# Editing a nanobody against a DUF3253 domain-containing protein

The target is a DUF3253 domain-containing protein, or possibly one domain of it: MSCVSDEQVRACILVMCAERGTEKSVCPSECARRLAEGHHDAWRGLMAVVREQGAQLAHDGRIHVLQKNQRVDPRTARGPIRYRIARAEQQQQQQQHQHQQQQ

The starting nanobody, numbered sequentially rather than by an antibody scheme: QVQLVESGGGLVQPGRSLRLSCAASGYTLENSANAWYRQAPGKQRELVASILNPRFISYADSVKGRFTISRDNGKNTVYLQMNSLKPEDTAVYYCNVAAKNYWGQGTQVTVSS

Structure prediction before any mutation:
């Protein structure tokens, strides 16, 4: 059974949110299933780490955690949640890119 | 100190191919998802392709079937093979390490008659 690191889980969430764009969202189970692809039932075992890394990304301002299309605190939210790329994250990436090019 | 260095861009005629490379130093690419983005003048940057591992690869709809992302972990390098290039593929292409938000300087691809 291959290991999936916390960094890889975060990367998966970020890439899937970026693919979906600023107007749509991704549920945690979509991320877990993508990480577990090729291992039929393994995705359920990844749900806890996906939710933990999603909460960390939200704390860092890289994504938003949503319920009923409204931003919520992942530590207190109950019931189904979704992830969406943060608009500030998209703007920050462009600013960091310009900074790196200036050297 | 982390560096991502893109290469392989250029001016080509429609229907031709280019292969972009992104060589990393100071960071092991296998530890995260690597992506290619592109940005045309006056447009927002868009995701083109991403790879976490050989079973976790995705493409934008506009490039599916024409572009292939791959990674050589031994060379710590990510590639984008771009076939059947079209004028709408004209953009600056950037290599990215998603989890760390590292970016290369970009390489220009121009597809024109």
């Amino acid at each position: 059974m291959s290991c999936v690191s916390d960094e890889q889980v975060r990367a998966c969430i970020l890439v899937m949110c970026a693919e979906r764009g600023t107007e749509k969202s991704v549920c945690p189970s979509e991320c877990a299933r993508r990480l577990a692809e090729g291992h039929h039932d393994a995705w359920r075992g990844l749900m806890a780490v996906v939710r933990e890394q999603g909460a960390q990304l939200a704390h860092d301002g890289r994504i938003h955690v949503l319920q009923k299309n409204q931003r919520v605190d992942p530590r207190t939210a109950r019931g189904p949640i979704r992830y969406r790329i943060a608009r500030a994250e998209q703007q920050q990436q462009q600013q960091q890119h310009q900074h790196q090019q200036q050297q | 100190q982390v560096q991502l260095v893109e290469s392989g861009g250029g001016l080509v005629q429609p229907g031709r191919s280019l292969r972009l490379s992104c060589a990393a130093s100071g960071y092991t690419l296998e530890n995260s998802a690597n992506a290619w983005y592109r940005q045309a003048p006056g447009k927002q940057r868009e995701l083109v392709a991403s790879i976490l591992n050989p079973r976790f690869i995705s493409y934008a709809d506009s490039v599916k079937g024409r572009f292939t992302i791959s990674r050589d972990n031994g060379k710590n390098t990510v590639y984008l093979q771009m076939n059947s290039l079209k004028p709408e593929d004209t953009a600056v292409y950037y290599c990215n390490v998603a989890a760390k938000n590292y970016w290369g300087q970009g390489t220009q691809v121009t597809v024109s008659s």

All structures and effects on binding here are a model's predictions, not measurements.

## Trial 1: Asn101 to Tyr

Asn101, in the binder's CDR3, only grazed the target's Arg62. If it became Tyr, the prediction went, binding would go down. The model could no longer place the binder with confidence, so contacts could not explain the loss, and the starting design remained the template.

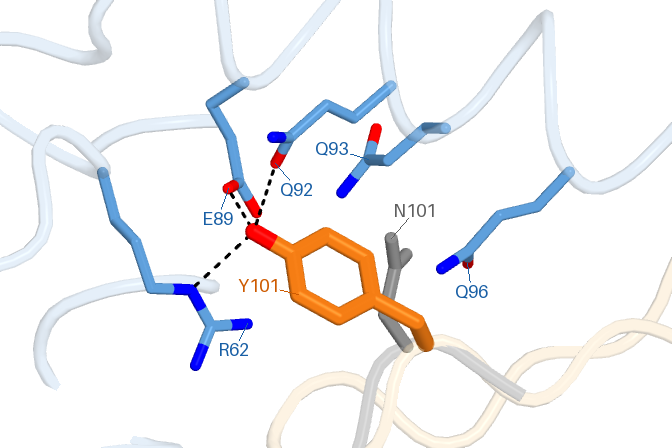
Asn101 to Tyr near the target's Arg62, Glu89 and Gln93, with the old side chain gray, the new one orange and target residues blue. These views use one predicted model apiece and draw its polar contacts as dashes; some don't hold up in repeat predictions, and the text doesn't count them.

## Trial 2: Phe56 to Asn

Phe56, in CDR2, lay against the target's Cys12, Met16 and Arg34. Swapping it for Asn strengthened predicted binding, and the variant became the template.

Asn56 hydrogen-bonded to the backbone and side chain of Arg34, which probably suited this polar residue better than an aromatic ring had. The binder's Leu52 also moved from the target's Gln8 onto Ala11 and Cys12, and framework Gln44 gained a hydrogen bond to the target's Gln90.

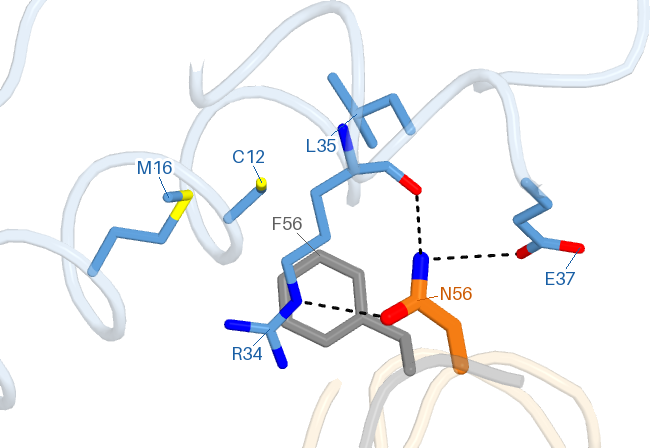
Phe56 to Asn, with the target's Cys12, Met16 and Arg34.

## Trial 3: Leu52 to Val

Leu52, in CDR2, now covered Ala11 and Cys12 on a target helix. Benchmarked against the template, the Val variant ranked lower for predicted binding and was dropped. Val52 kept no lasting contact, and the binder's Gln44 and Asn101 lost contacts too. Valine, a carbon shorter, was probably unable to reach the helix.

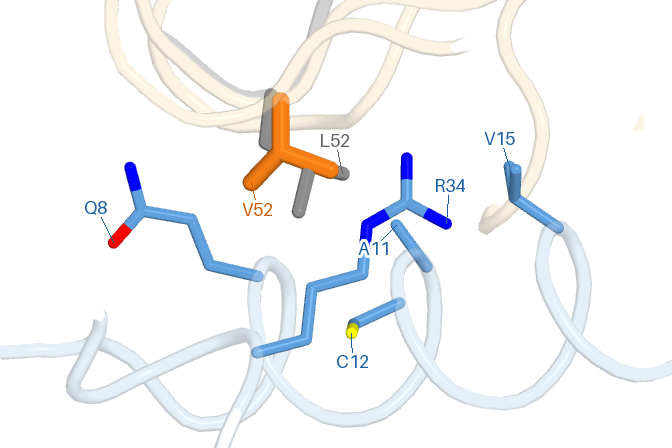
Leu52 to Val, facing the target's Gln8, Ala11 and Cys12.

## Trial 4: Ala33 to Pro

Ala33, in CDR1, just brushed the target's Ala11. Where it was changed to Pro, computed affinity was roughly preserved, and the template stayed.

Pro33 settled against the target's Gln8 and Ala11, and the binder's Ser32 gained a hydrogen bond to Glu7. However, the pose shifted, the binder's Ala98 came away from Ala11, and the Gln44 bond disappeared. Gains and losses may have cancelled.

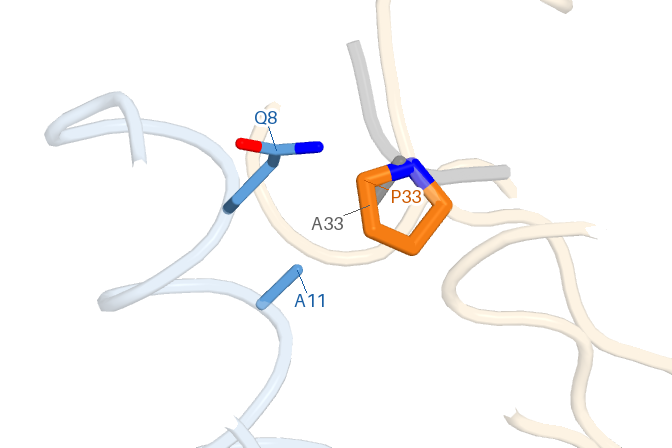
Ala33 to Pro, beside the target's Gln8 and Ala11.

## Trial 5: Asn53 to Asp

Asn53, in CDR2, hydrogen-bonded to the target's Glu37. With Asp there, binding was expected to go down, so the edit was not kept.

Asp53 had no stable partner, and neighboring Leu52 lost its hold on the target's Ala11 and Cys12, despite new hydrogen bonds elsewhere. Replacing an amide that can donate a hydrogen bond with a negative charge was likely a poor match for a glutamate.

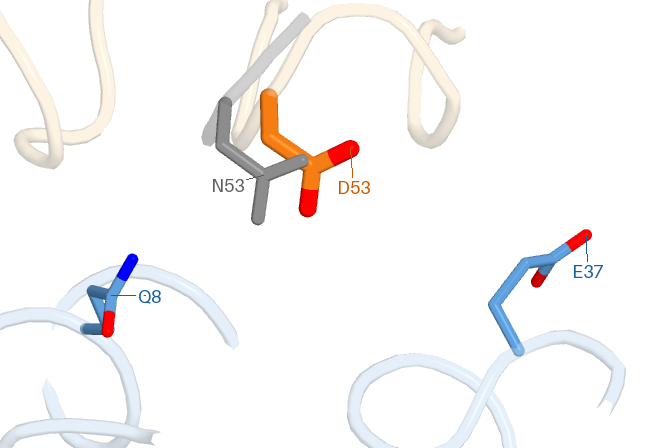
Asn53 to Asp, with the target's Gln8 and Glu37.

## Trial 6: Ser58 to His, Ala98 to Trp and Ala99 to Val

Ser58, in CDR2, hydrogen-bonded to the target's Glu19. In CDR3, Ala98 touched the target's Ala11 and made a backbone hydrogen bond to Arg62, while Ala99 rested on Glu7. Enlarging all three sharply weakened predicted binding, and the template was unchanged.

No reliable pose emerged. Crowding at these close-fitting positions was a plausible cause, but no single edit could be blamed.

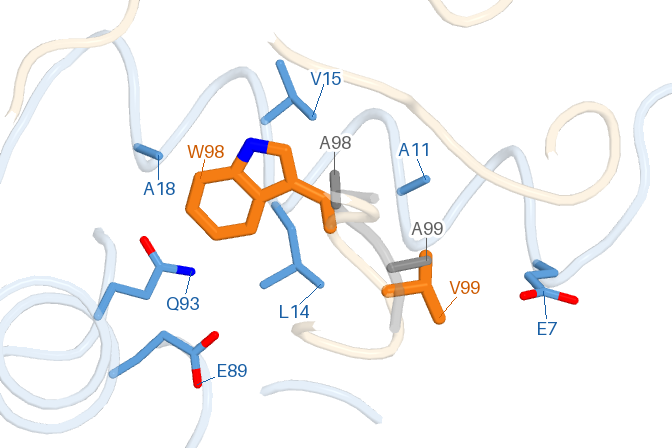
Ala98 to Trp and Ala99 to Val, near the target's Glu7, Ala11, Leu14 and Val15.

## Trial 7: Asn34 to Val, Leu52 to Ile and Ala98 to Val

The binder's Asn34, in CDR1, had no persistent target contact. Leu52 sat on the target's Ala11 and Cys12, and Ala98 met Ala11 and Arg62. Compared with the template, this variant ranked far higher for predicted binding, and all three edits were carried forward.

Val98 kept the backbone bond to Arg62 and spread across the target's Ala11, Leu14 and Val15. Ile52 lay against Gln8 and Cys12, while Val34 still made no regular contact. The binder's Ser32 gained a hydrogen bond to Glu7, though Gln44 lost its own. Better coverage of the helix's hydrophobic face was a likely benefit, but the edits were never separated to assign credit.

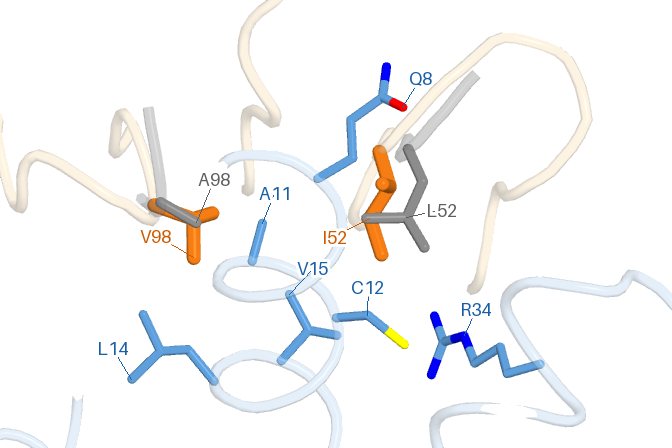
Ala98 to Val and Leu52 to Ile, along the target's Gln8, Ala11, Cys12, Leu14 and Val15.

## Trial 8: Ser50 to Arg

Ser50, in CDR2, rested on the target's Val15. Where Arg replaced it, modelled affinity fell steeply, and the edit was discarded.

Arg50 formed a salt bridge with the target's Glu19 but also brought positive charge close to Arg34. The binder's Ser58 lost its hydrogen bonds to those residues, and Val98 left Val15. Repulsion and disrupted neighbors apparently cost more than the salt bridge returned.

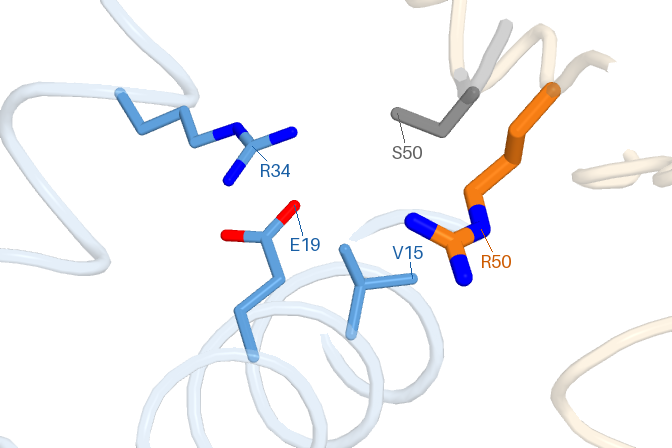
Ser50 to Arg, among the target's Val15, Glu19 and Arg34.

## Trial 9: Ala33 to Tyr

Ala33 still made only glancing contact with the target's Ala11. If Tyr took its place, the model indicated, binding would drop a long way, so the template stood.

Tyr33 reached the target's Ala11, Cys12 and Val15 and hydrogen-bonded to Arg34. Meanwhile, the binder's Ser32 lost Glu7, Ser50 lost Val15 and Ile52 lost Cys12. The large ring seemed to win its contacts by displacing residues that already fitted.

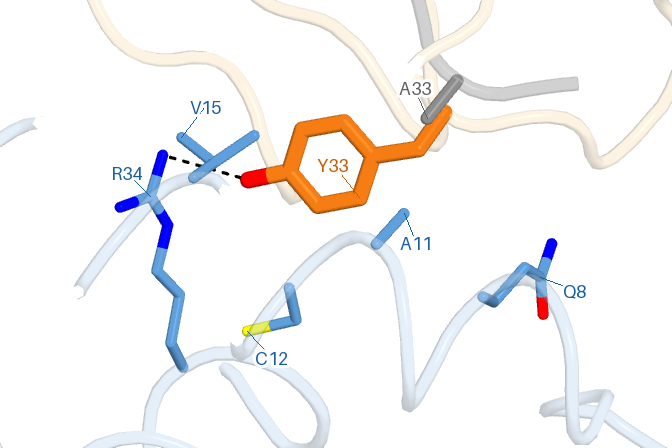
Ala33 to Tyr, with the target's Ala11, Cys12, Val15 and Arg34.

## Trial 10: Ser58 to Tyr

The binder's Ser58 hydrogen-bonded to the target's Glu19 and Arg34. Exchanging it for Tyr weakened computed binding, and serine stayed.

Tyr58 merely leaned on Glu19. A serine hydroxyl can both donate and accept hydrogen bonds, which suits a spot between opposite charges. Tyrosine probably held its hydroxyl too far out to do the same job.

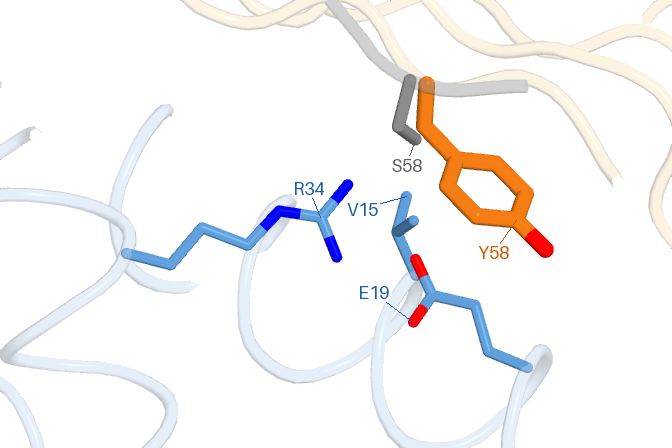
Ser58 to Tyr, next to the target's Glu19 and Arg34.

## Trial 11: Ala33 to Pro

This edit returned on a template now carrying Val34, Ile52 and Val98, with Ala33 still skimming the target's Ala11. Set against that template, the variant ranked higher for predicted binding and replaced it.

Pro33 fitted against the target's Glu7, Gln8 and Ala11, and the binder's Ile52 gained Ala11 as well. The compact ring likely filled space without tyrosine's crowding. Unlike in trial 4, the pose held, suggesting that proline's value depended on the surrounding residues.

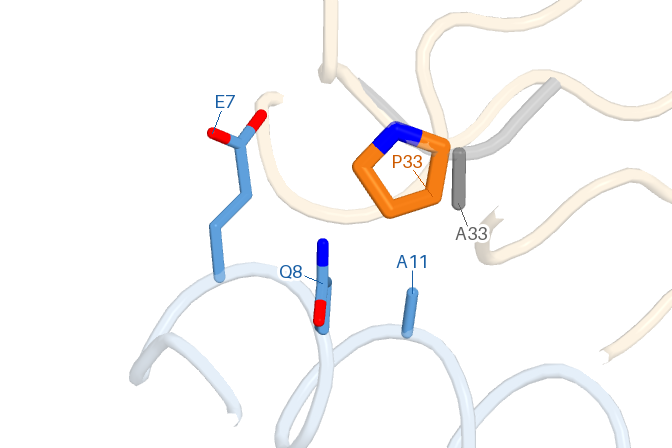
Ala33 to Pro, by the target's Glu7, Gln8 and Ala11.

## Trial 12: Ser32 to His, Ile52 to Gln and Arg55 to Ala

Ser32, in CDR1, hydrogen-bonded to the target's Glu7. In CDR2, Ile52 covered the target's Gln8, Ala11 and Cys12, and Arg55 formed a salt bridge with Glu37. Where all three were replaced, predicted affinity plunged, and the variant was set aside.

The model found no convincing placement. Losing hydrophobic packing and a charge pair together may have been responsible, but the individual effects were unknown.

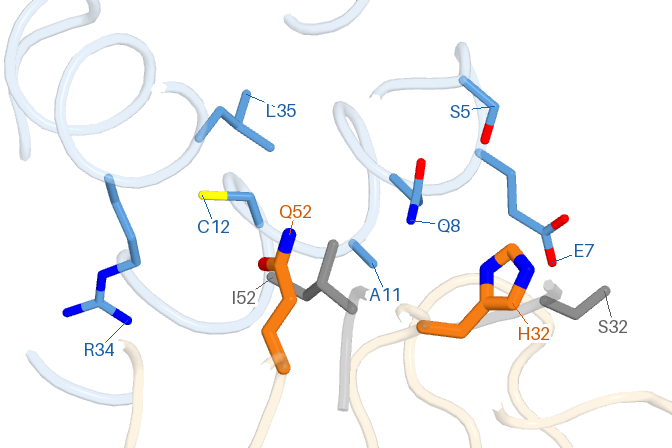
Ile52 to Gln and Ser32 to His, near the target's Glu7, Gln8, Ala11 and Cys12.

## Trial 13: Ser32 to Pro

The binder's Ser32 offered a hydrogen bond to the target's Glu7. With Pro substituted, binding was predicted to stay about flat, and the template was retained.

Pro32 hardly reached Glu7, and the binder's Tyr27 lost its hydrogen bond to it too. Ile52 came off the target's Ala11, while framework Leu47 picked up Ala18. The hydrogen bonds to Glu7 thus appeared dispensable, perhaps because water competes well for an exposed glutamate.

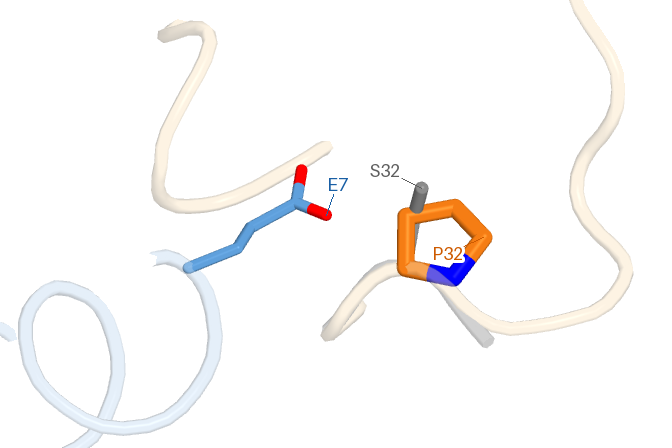
Ser32 to Pro, opposite the target's Glu7.

## Trial 14: Ser32 to Arg, Ile52 to Ser and Ala99 to Trp

The binder's Ser32 and Ala99 both met the target's Glu7, and Ala99 also made a backbone hydrogen bond to Arg62. Ile52 lay over Gln8, Ala11 and Cys12. Together, the edits greatly weakened modelled binding, and none was kept.

The pose was too uncertain to interpret. Serine may have left a gap, or the larger residues may have crowded the helix.

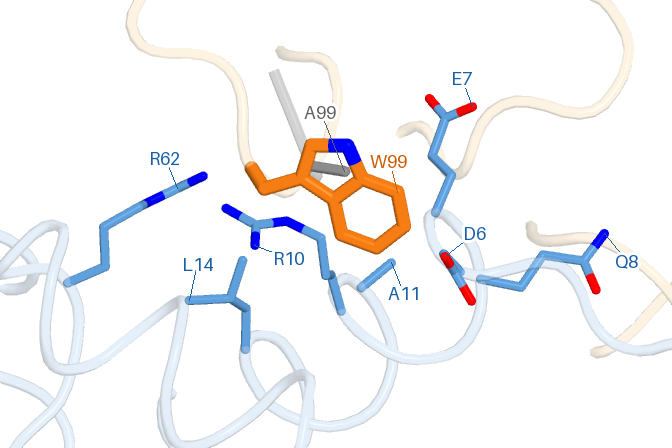
Ala99 to Trp near the target's Glu7, Arg10, Ala11 and Arg62, with the variant laid onto the earlier design's pose.

## Trial 15: Tyr27 to Asn, Ser32 to Gly and Ser58 to Asp

In CDR1, Tyr27 and Ser32 hydrogen-bonded to the target's Glu7, while Ser58 in CDR2 linked Glu19 and Arg34. Benchmarked against the template, the variant ranked lower for computed binding and was not adopted.

The pose shifted, with Asn27 losing dependable contact and Gly32 scarcely meeting Glu7. Asp58 formed a salt bridge with Arg34 but sat near the like-charged Glu19. That conflict may have contributed, although the CDR1 edits could also have mattered.

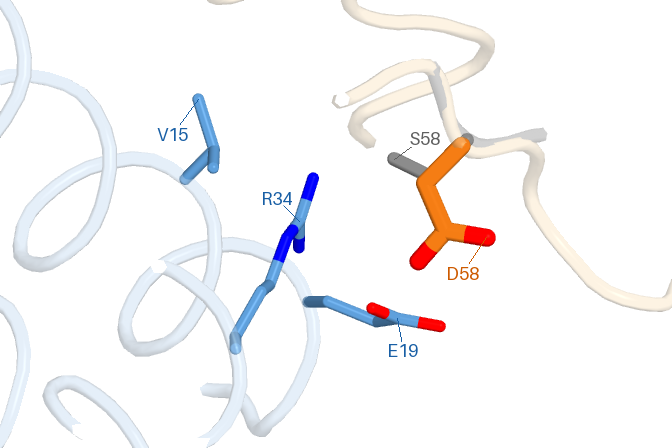
Ser58 to Asp, with the target's Val15, Glu19 and Arg34.

## Trial 16: Asn31 to Asp, Asn53 to Thr and Arg55 to Ser

Asn31, in CDR1, lightly touched the target's Gln8. In CDR2, Asn53 now only skirted Gln8 and Glu37, while Arg55 held its salt bridge to Glu37. Where these edits were made, predicted affinity was about the same, and the template stayed.

Asp31 remained peripheral. Thr53 lay against Gln8, and it and Ser55 hydrogen-bonded to Glu37, possibly making up for the lost salt bridge.

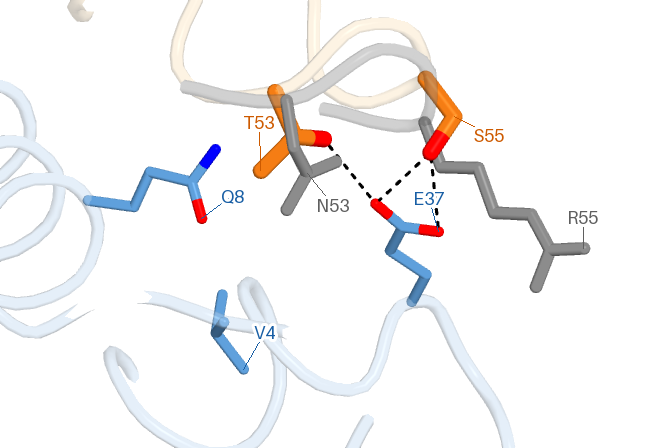
Asn53 to Thr and Arg55 to Ser, beside the target's Gln8 and Glu37.

## The best design and what this target wants

The best design came from trial 11 and carried Ala33 to Pro, Asn34 to Val, Leu52 to Ile, Phe56 to Asn and Ala98 to Val. It ranked far above the start for predicted binding, with a confidently modelled interface.

Its sequence: QVQLVESGGGLVQPGRSLRLSCAASGYTLENSPVAWYRQAPGKQRELVASIINPRNISYADSVKGRFTISRDNGKNTVYLQMNSLKPEDTAVYYCNVVAKNYWGQGTQVTVSS

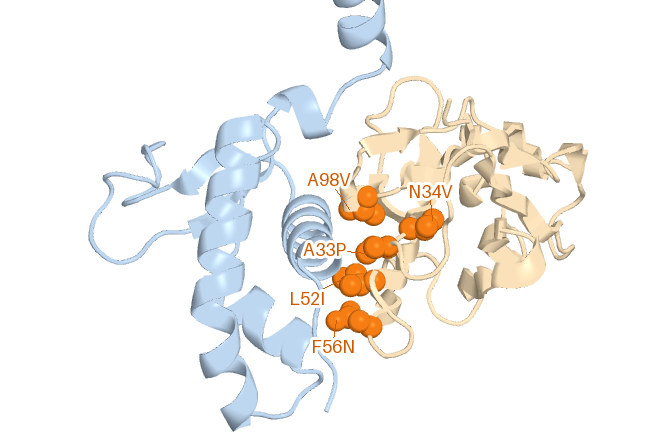
The final complex, with the target pale blue, the binder pale orange and side chains that differ from the start as orange spheres.

The predictions favored modest hydrophobic side chains along the target helix from Glu7 to Val15. The binder's Pro33, Ile52 and Val98 covered this face, centered on Ala11, with Ser50 and framework Leu47 meeting Val15. Size mattered in both directions: Val at binder position 52 seemed too short, and Tyr at 33 too large.

Around the target's Glu19 and Arg34, the predictions favored small, neutral hydrogen-bonding residues, namely Asn56 and Ser58. The target's Glu37 accepted either Arg55 or hydroxyls at binder positions 53 and 55. The target's Arg62 was held by Asn101 and the backbone at 98 and 99, while the hydrogen bonds from Tyr27 and Ser32 to Glu7 looked more negotiable.

The predictions argued against Asp at binder position 53, Arg at 50, and Tyr at 33, 58 or 101. Trp at 98 or 99 and polar residues at 52 were also suspect, though tried only in combinations. Above all, they disfavored bulk or charge that gained a contact by disturbing well-fitted neighbors.